The target is a bacterial SIS domain-containing protein.

Target sequence: MYWTHYVDDLAGCLHRLEVSDRLGASVDQENAFARLFTCTQDARQTGATVFFVGNGASASIASHMAADMNKNGKVRTEVFTDLALITAVANDIGFDQVYAEPLRRKMNPVDVLLTISSSGNSPNILNAVKTARELGGYVITLSAMRPDNALRQSGDLNFYVPAATYGMAESAHATLLHHWIDRIVAV

Starting minibinder sequence: MSLIELYREVRDRAYEDTDPELVEVQIEMIAALVKAMKAEKRGDRRREEEYMEEFERLLERYLELKSR

Folding the sequences together gives this model.
Amino acid sequence: MYWTHYVDDLAGCLHRLEVSDRLGASVDQENAFARLFTCTQDARQTGATVFFVGNGASASIASHMAADMNKNGKVRTEVFTDLALITAVANDIGFDQVYAEPLRRKMNPVDVLLTISSSGNSPNILNAVKTARELGGYVITLSAMRPDNALRQSGDLNFYVPAATYGMAESAHATLLHHWIDRIVAV
Amino acid sequence: MSLIELYREVRDRAYEDTDPELVEVQIEMIAALVKAMKAEKRGDRRREEEYMEEFERLLERYLELKSR
């Protein structure tokens, strides 16, 4: 595959971004980013924390976005990257609970969970969503690959990009998140 | 309706609104409800009542703006 085809495929996936609400109703792309902006304004005003979670490369994206949102967006943010916590939960409870367990301790109803998963079917991400919703928090999901993945159906605002590979999904998700922060700092 | 249920309804409506002026007042309404919920949790009924009065004033302002 030539470089230009790869670029065109990525752009195509971004153009085909689909967003849905908690009831599965379609949300216009520009309205979806407006909702993210309002969510950020609210978090600033109330002192809410925005939690970012993901696995592998999506954990790196989560950590990067949490840092940008804190530093430039002036929002309280958190990731769960402490090795002691991750290994203790994984060893004693299960890896599928590594994000859900610290959310049970830290998340309040005013807080926001943003999840990033290329497959949309990773158990530890789905359990984080379940826990956040039980706590009353607002849940934002980023998914890709299968259009019927479980994560896409689980949040209050669900971003889906039809990227077929991990690399394309990760690039698309990073692009969406950078667009969000760029809109926040441009004002 | 409980404070937490009211908070969730106001929050969800505010996040879906596209009018910046309506969004701004709704964010203030949310902030007042969050303060009221914190006061309720610590048993501070006087503060809870003060924040609910603030919420009601903001709600009146919101309804006025929406009716324009």

All the structures and binding effects described here are computed predictions, and none has been measured.

Against the target, the Y7H mutant is predicted to perform better than the starting design. The binder's Tyr7, in helix 1, rests against Val110 in a target loop, and histidine keeps that contact with a smaller ring. The binder's Met37, on helix 2, also comes into contact with the neighboring Pro109 of the target. The smaller ring may let both helices settle more closely around this loop. Y7H is kept, and this mutant becomes the working design.

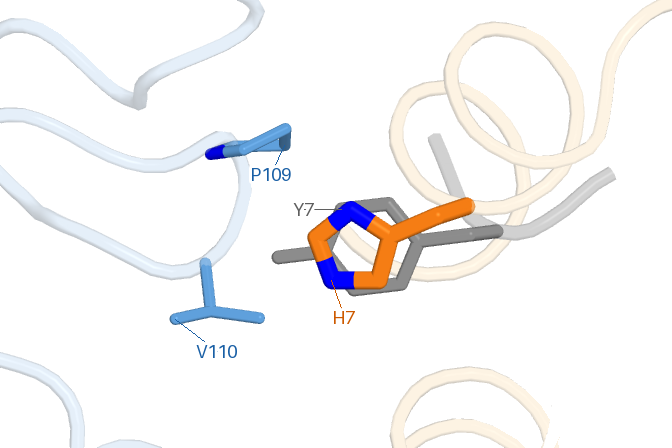
Y7H beside the target's Pro109 and Val110, with the old side chain in gray, the new one in orange and target residues in blue. Only one of the repeated predictions is pictured each time, with dashes for its possible hydrogen bonds; the text counts only contacts that most of the models share.

The R8F mutant's predicted affinity sinks far below that of the working design. The binder's Arg8, in helix 1, only grazes the target's Gly136, whereas phenylalanine lies against both Gly136 and Pro109. Meanwhile, the binder's Met37 loses its contact with Pro109, and its Asp12 is no longer close to the like-charged target residue Asp156. A ring against proline and less repulsion would ordinarily be welcome, so the contacts explain this poorly, though the ring may disturb how the binder sits on the loop. Arg8 stays.

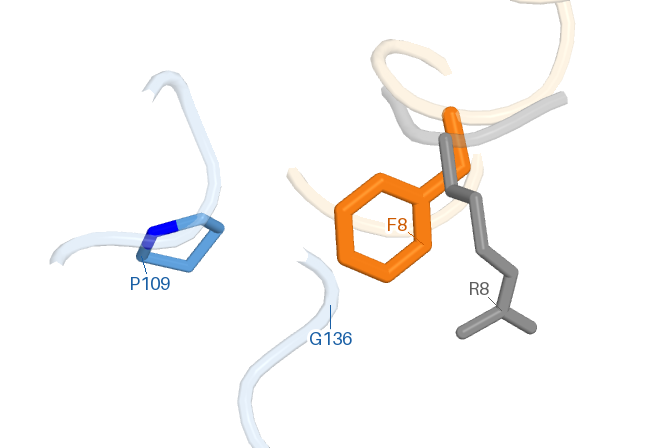
R8F shown with the target's Pro109 and Gly136.

The computed verdict on E16R is essentially unchanged binding. In the working design, the binder's Glu16 in helix 1 lies along the target's Arg35, and arginine does the same. The starting model has a salt bridge here, but the Y7H model does not, which may be why reversing the charge costs so little. Both side chains have aliphatic stems that can rest against Arg35. The edit is not carried forward.

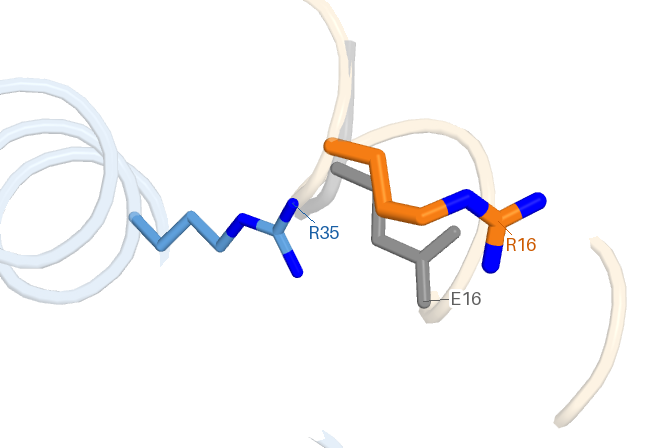
E16R shown with the target's Arg35.

I27V is predicted to perform worse against the target than the working design. The binder's Ile27, in helix 2, spans Gln41 and Gln45, one turn apart on a target helix. Valine, a carbon shorter, keeps Gln45 but no longer reaches Gln41. Glutamine has a polar tip, but its methylene groups offer a surface for a hydrophobic partner, and covering less of that surface is a likely reason for the drop. Ile27 stays.

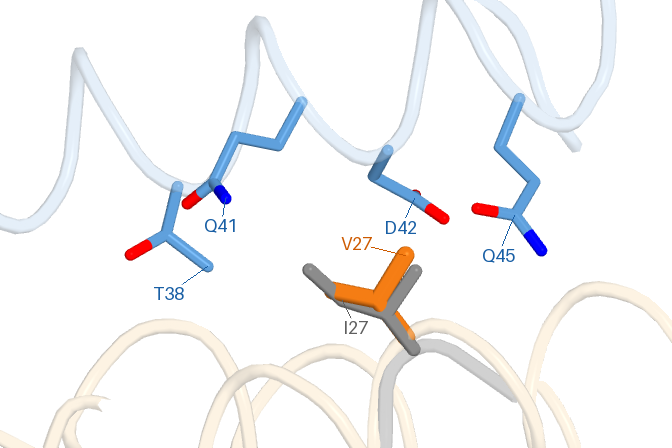
Position 27 in the I27V mutant, with the target's Thr38, Gln41, Asp42 and Gln45.

The D12W mutant's affinity probably rises above that of the working design, according to the prediction. The binder's Asp12, in helix 1, puts a negative charge near the target's Asp156. Tryptophan removes that repulsion, lies against Arg22, Tyr138 and Asp156, and forms a hydrogen bond to Asp156. The binder's Arg11 also gains a hydrogen bond to the backbone of the target's Val110.

Indole seems well suited to this mixed patch, since its broad face can meet arginine and tyrosine while its NH donates to a carboxylate. This mutant alone cannot separate the value of losing the charge from that of gaining the ring. D12W joins Y7H in the working design.

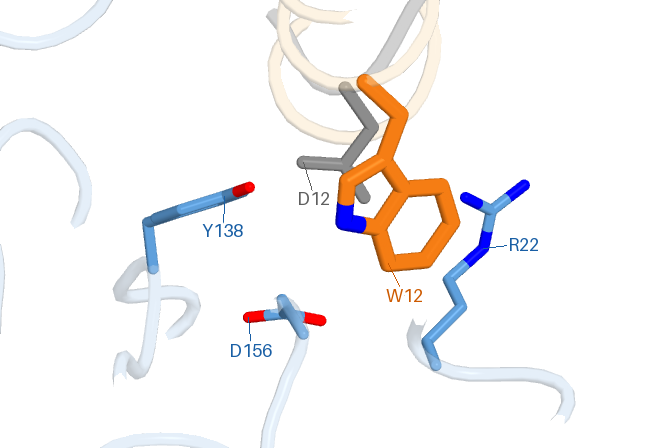
D12W shown with the target's Arg22, Tyr138 and Asp156.

For R11I, the predicted verdict is sharply reduced binding. The binder's Arg11, in helix 1, hydrogen-bonds to the backbone of the target's Pro109, Val110 and Gly136 and rests against Tyr138. With isoleucine, the modelling finds no reliable placement for the binder, so there are no new contacts to describe. A short, branched hydrocarbon cannot donate hydrogen bonds to backbone carbonyls, which suggests that the edit removes an anchor. Arg11 stays.

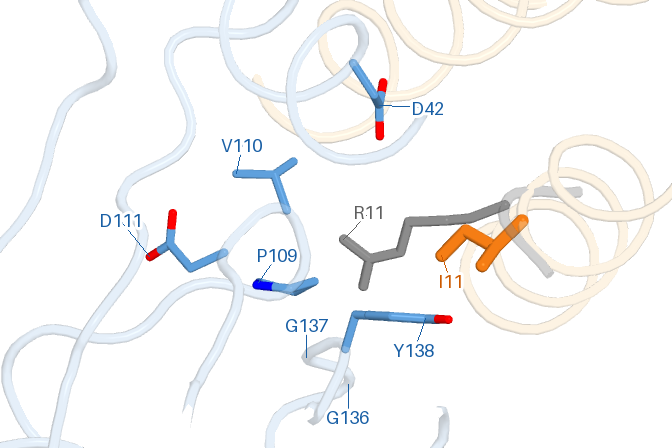
R11I laid onto the earlier design's pose, with the target's Asp42, Pro109, Val110, Asp111, Gly136, Gly137 and Tyr138.

In the prediction, the E16L mutant performs worse than the working design. With Trp12 in place, the binder's Glu16 forms salt bridges with the target's Arg22 and Arg35 and lies along Arg35, although it is also near the like-charged Asp21. Leucine loses the salt bridges and only brushes Arg35. The binder's Trp12 loses its Tyr138 contact and its hydrogen bond to Asp156, while its Glu9 pairs with Arg22 and its Arg11 settles against Val110.

Since arginine was tolerated at position 16 before Trp12 arrived, negative charge may not be the whole story. A long, flexible side chain with a polar end may simply suit this charged patch better. Glu16 stays.

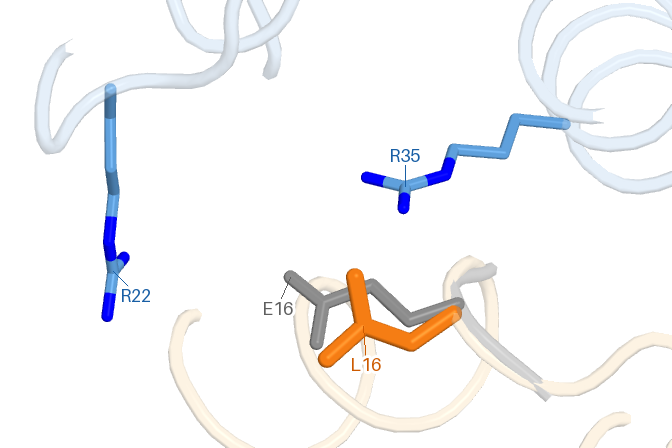
E16L shown with the target's Arg22 and Arg35.

The H7L mutant's computed affinity falls far below the working design's. The binder's His7 touches the target's Val110, and leucine touches both Val110 and Pro109. A hydrophobic side chain against hydrophobic residues looks reasonable, and the contacts do not account for the loss. Taken with the tyrosine result, it suggests that this position favors a compact, flat, polar ring. His7 stays.

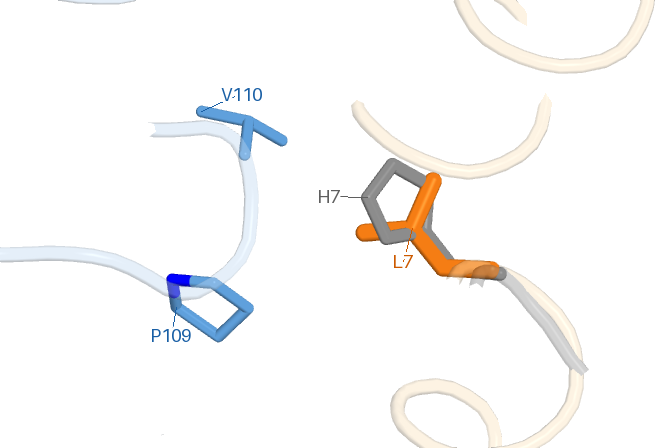
H7L shown with the target's Pro109 and Val110.

The verdict on A31M is a large predicted reduction in binding. The binder's Ala31, in helix 2, sits against the target's Gln45. Methionine extends that contact to Thr46, but the binder's Val23, two turns back along the helix, loses the target's Thr38. The longer side chain may act as a wedge, lifting part of helix 2 away from the target helix. Ala31 stays.

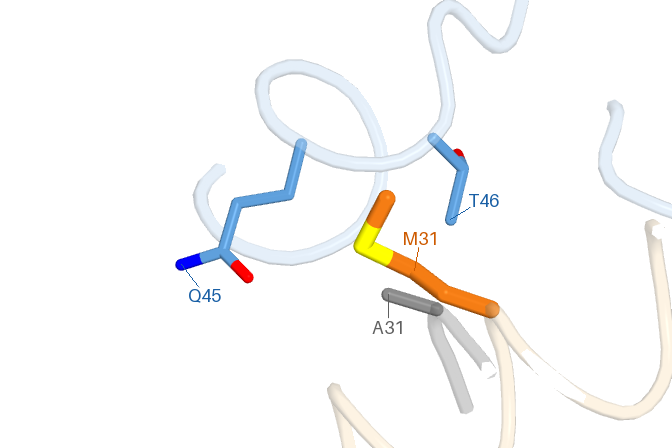
A31M shown with the target's Gln45 and Thr46.

Against the target, W12R is expected to perform far worse than the working design. The binder's Trp12 covers Arg22, Tyr138 and Asp156 and hydrogen-bonds to the last of these, while arginine makes no lasting contact with the target. The binder's Ala31 also slips away from the target's Gln45. Arginine could in principle pair with Asp156, but the target's own Arg22 may repel it, and a flexible chain is probably a poor substitute for a rigid ring. Trp12 stays.

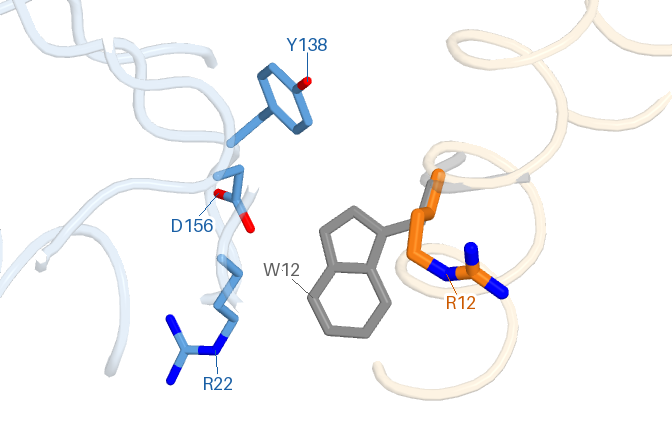
W12R shown with the target's Arg22, Tyr138 and Asp156.

With R11M, predicted affinity drops far below that of the working design. As with isoleucine, no trustworthy bound arrangement emerges. Methionine is unbranched and mimics much of the stem of the binder's Arg11, but it cannot supply the hydrogen bonds to the backbone of the target's Pro109, Val110 and Gly136. Together, the two substitutions point to the guanidinium group as the feature that matters. Arg11 stays.

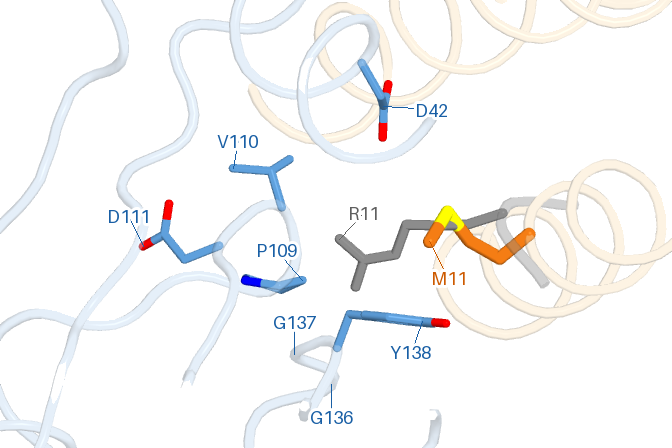
R11M laid onto the earlier design's pose, with the target's Asp42, Pro109, Val110, Asp111, Gly136, Gly137 and Tyr138.

The modelled verdict on W12N is reduced binding. Where the binder's Trp12 has close contacts and a hydrogen bond, asparagine only skims the target's Tyr138 and Asp156 and does not reach Arg22. The binder's Arg11 also loses the hydrogen bond to the target's Val110 backbone that arrived with tryptophan. Asparagine is close to an uncharged version of the original aspartate, so the benefit of D12W probably comes from the ring and not only from removing repulsion. Trp12 stays.

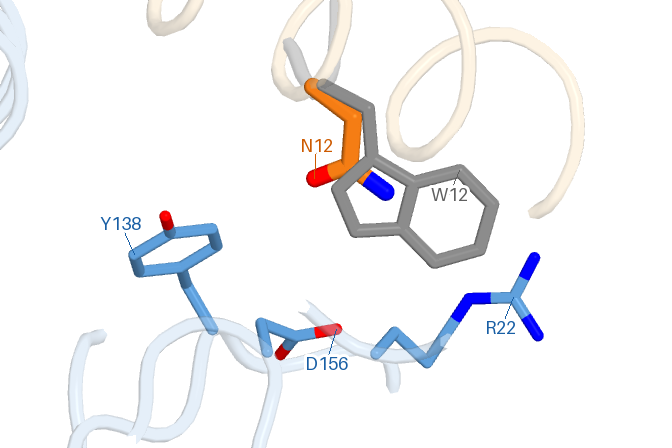
W12N shown with the target's Arg22, Tyr138 and Asp156.

The R8Y mutant is predicted to perform worse than the working design. The binder's Arg8 now sits near the like-charged Arg133 of the target. Tyrosine instead lies against Arg22 and Asp156 and hydrogen-bonds to both. The binder's Glu9 gains a salt bridge with Arg22 and its Arg11 touches Val110, but its Trp12 loses the hydrogen bond to Asp156. Tyrosine may be competing for partners that tryptophan already serves. Both aromatic rings tried here add contacts while displacing a contact made by another binder residue. Arg8 stays.

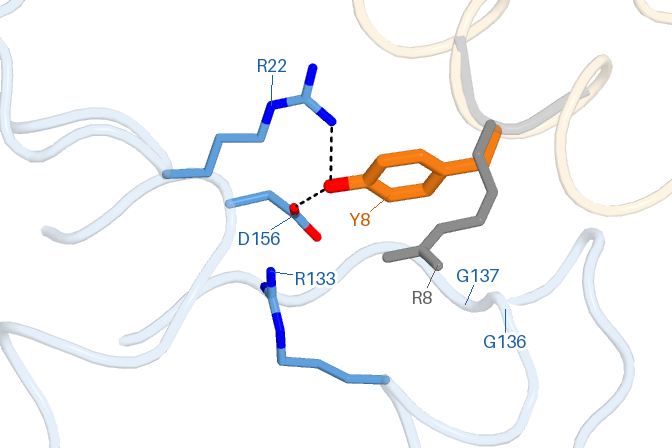
R8Y shown with the target's Arg22, Arg133, Gly136, Gly137 and Asp156.

The I30F mutant's expected affinity sinks far below the working design's. The binder's Ile30, in helix 2, rests against the target's Asp42, which also hydrogen-bonds to the binder's Tyr15. With phenylalanine, the binder cannot be placed on the target with any certainty. The ring may be too bulky for this spot, though there is no dependable structure to confirm it. Ile30 stays.

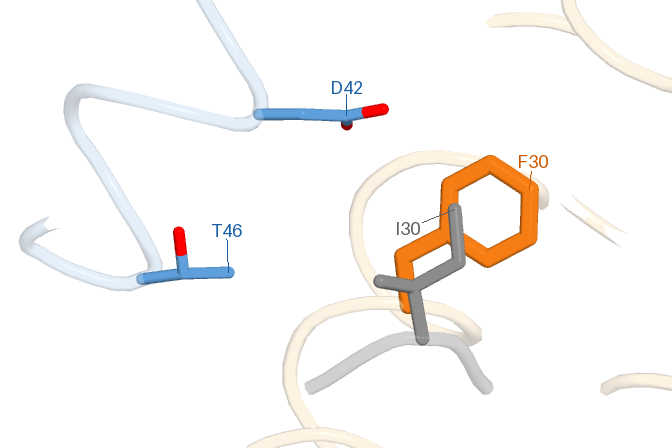
I30F shown with the target's Asp42 and Thr46.

For E16Y, the computed verdict is greatly reduced binding. Tyrosine keeps contact with the target's Arg35 and hydrogen-bonds to Asp21, but gives up the salt bridges that the binder's Glu16 makes with Arg22 and Arg35. As with leucine, the binder's Trp12 loses Tyr138 and its hydrogen bond to Asp156, while Glu9 pairs with Arg22 and Arg11 touches Val110. Both uncharged replacements thus appear to unsettle the tryptophan, although the contacts do not show why tyrosine costs more. Glu16 stays.

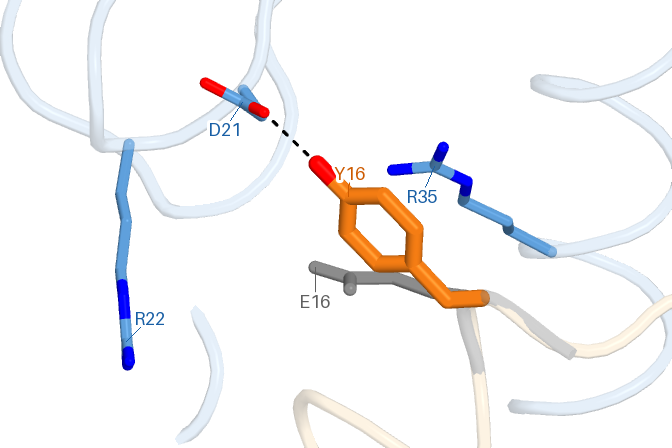
E16Y shown with the target's Asp21, Arg22 and Arg35.

Against the target, T18Y is modelled as performing worse than the working design. The binder's Thr18, in the loop between its helices, makes only glancing contact with the target's Asn31. Tyrosine lies against Asn31 and Ala34, and the binder's Arg11 gains contact with Val110. No contact is lost, so the interface offers no clear explanation. One possibility is that threonine better supports the turn between the helices. Thr18 stays.

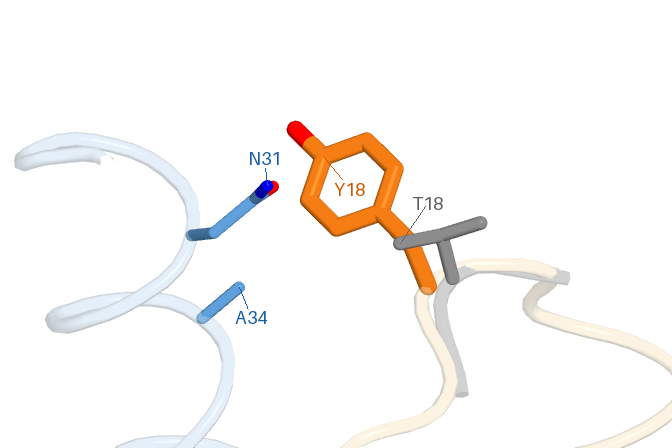
T18Y shown with the target's Asn31 and Ala34.

The best design overall carries Y7H and D12W, and it is predicted to bind far better than the starting design, with a confidently modelled interface.

Final sequence: MSLIELHREVRWRAYEDTDPELVEVQIEMIAALVKAMKAEKRGDRRREEEYMEEFERLLERYLELKSR

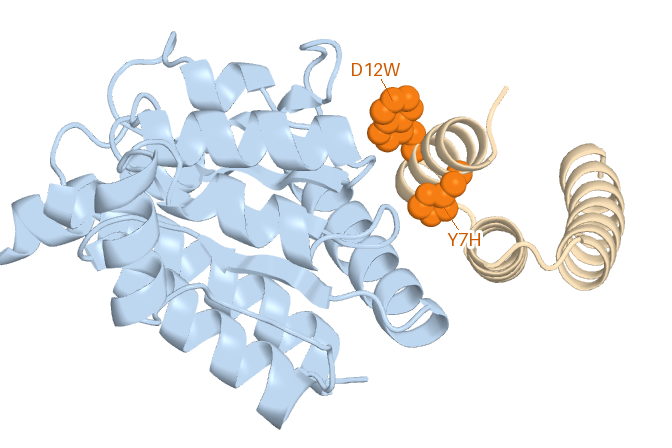
The final complex, with the target in pale blue, the binder in pale orange and the side chains that differ from the start as orange spheres.

For this target, the predictions favor a binder whose helix 1 carries arginine at position 11, to hydrogen-bond with the target backbone at Pro109, Val110 and Gly136, and tryptophan at 12, to cover Arg22, Tyr138 and Asp156. They favor a compact histidine at 7 against Val110, and a long, charged side chain at 16 near Arg35, with glutamate the best supported once Trp12 is present. The binder's Tyr15 also makes extensive contact around the target's Asp42, but its importance is untested.

On helix 2, they favor aliphatic side chains of the appropriate size along the target helix: isoleucine at 27 to reach both Gln41 and Gln45, isoleucine at 30 against Asp42, and a small alanine at 31. The changes to avoid are hydrophobic replacements for Arg11, small or positively charged residues at 12, leucine at 7 or 16, aromatic rings at 8, 16, 18 or 30, a shorter side chain at 27 and extra bulk at 31. Added contact alone is a poor guide here, especially when it displaces an interaction the binder already makes.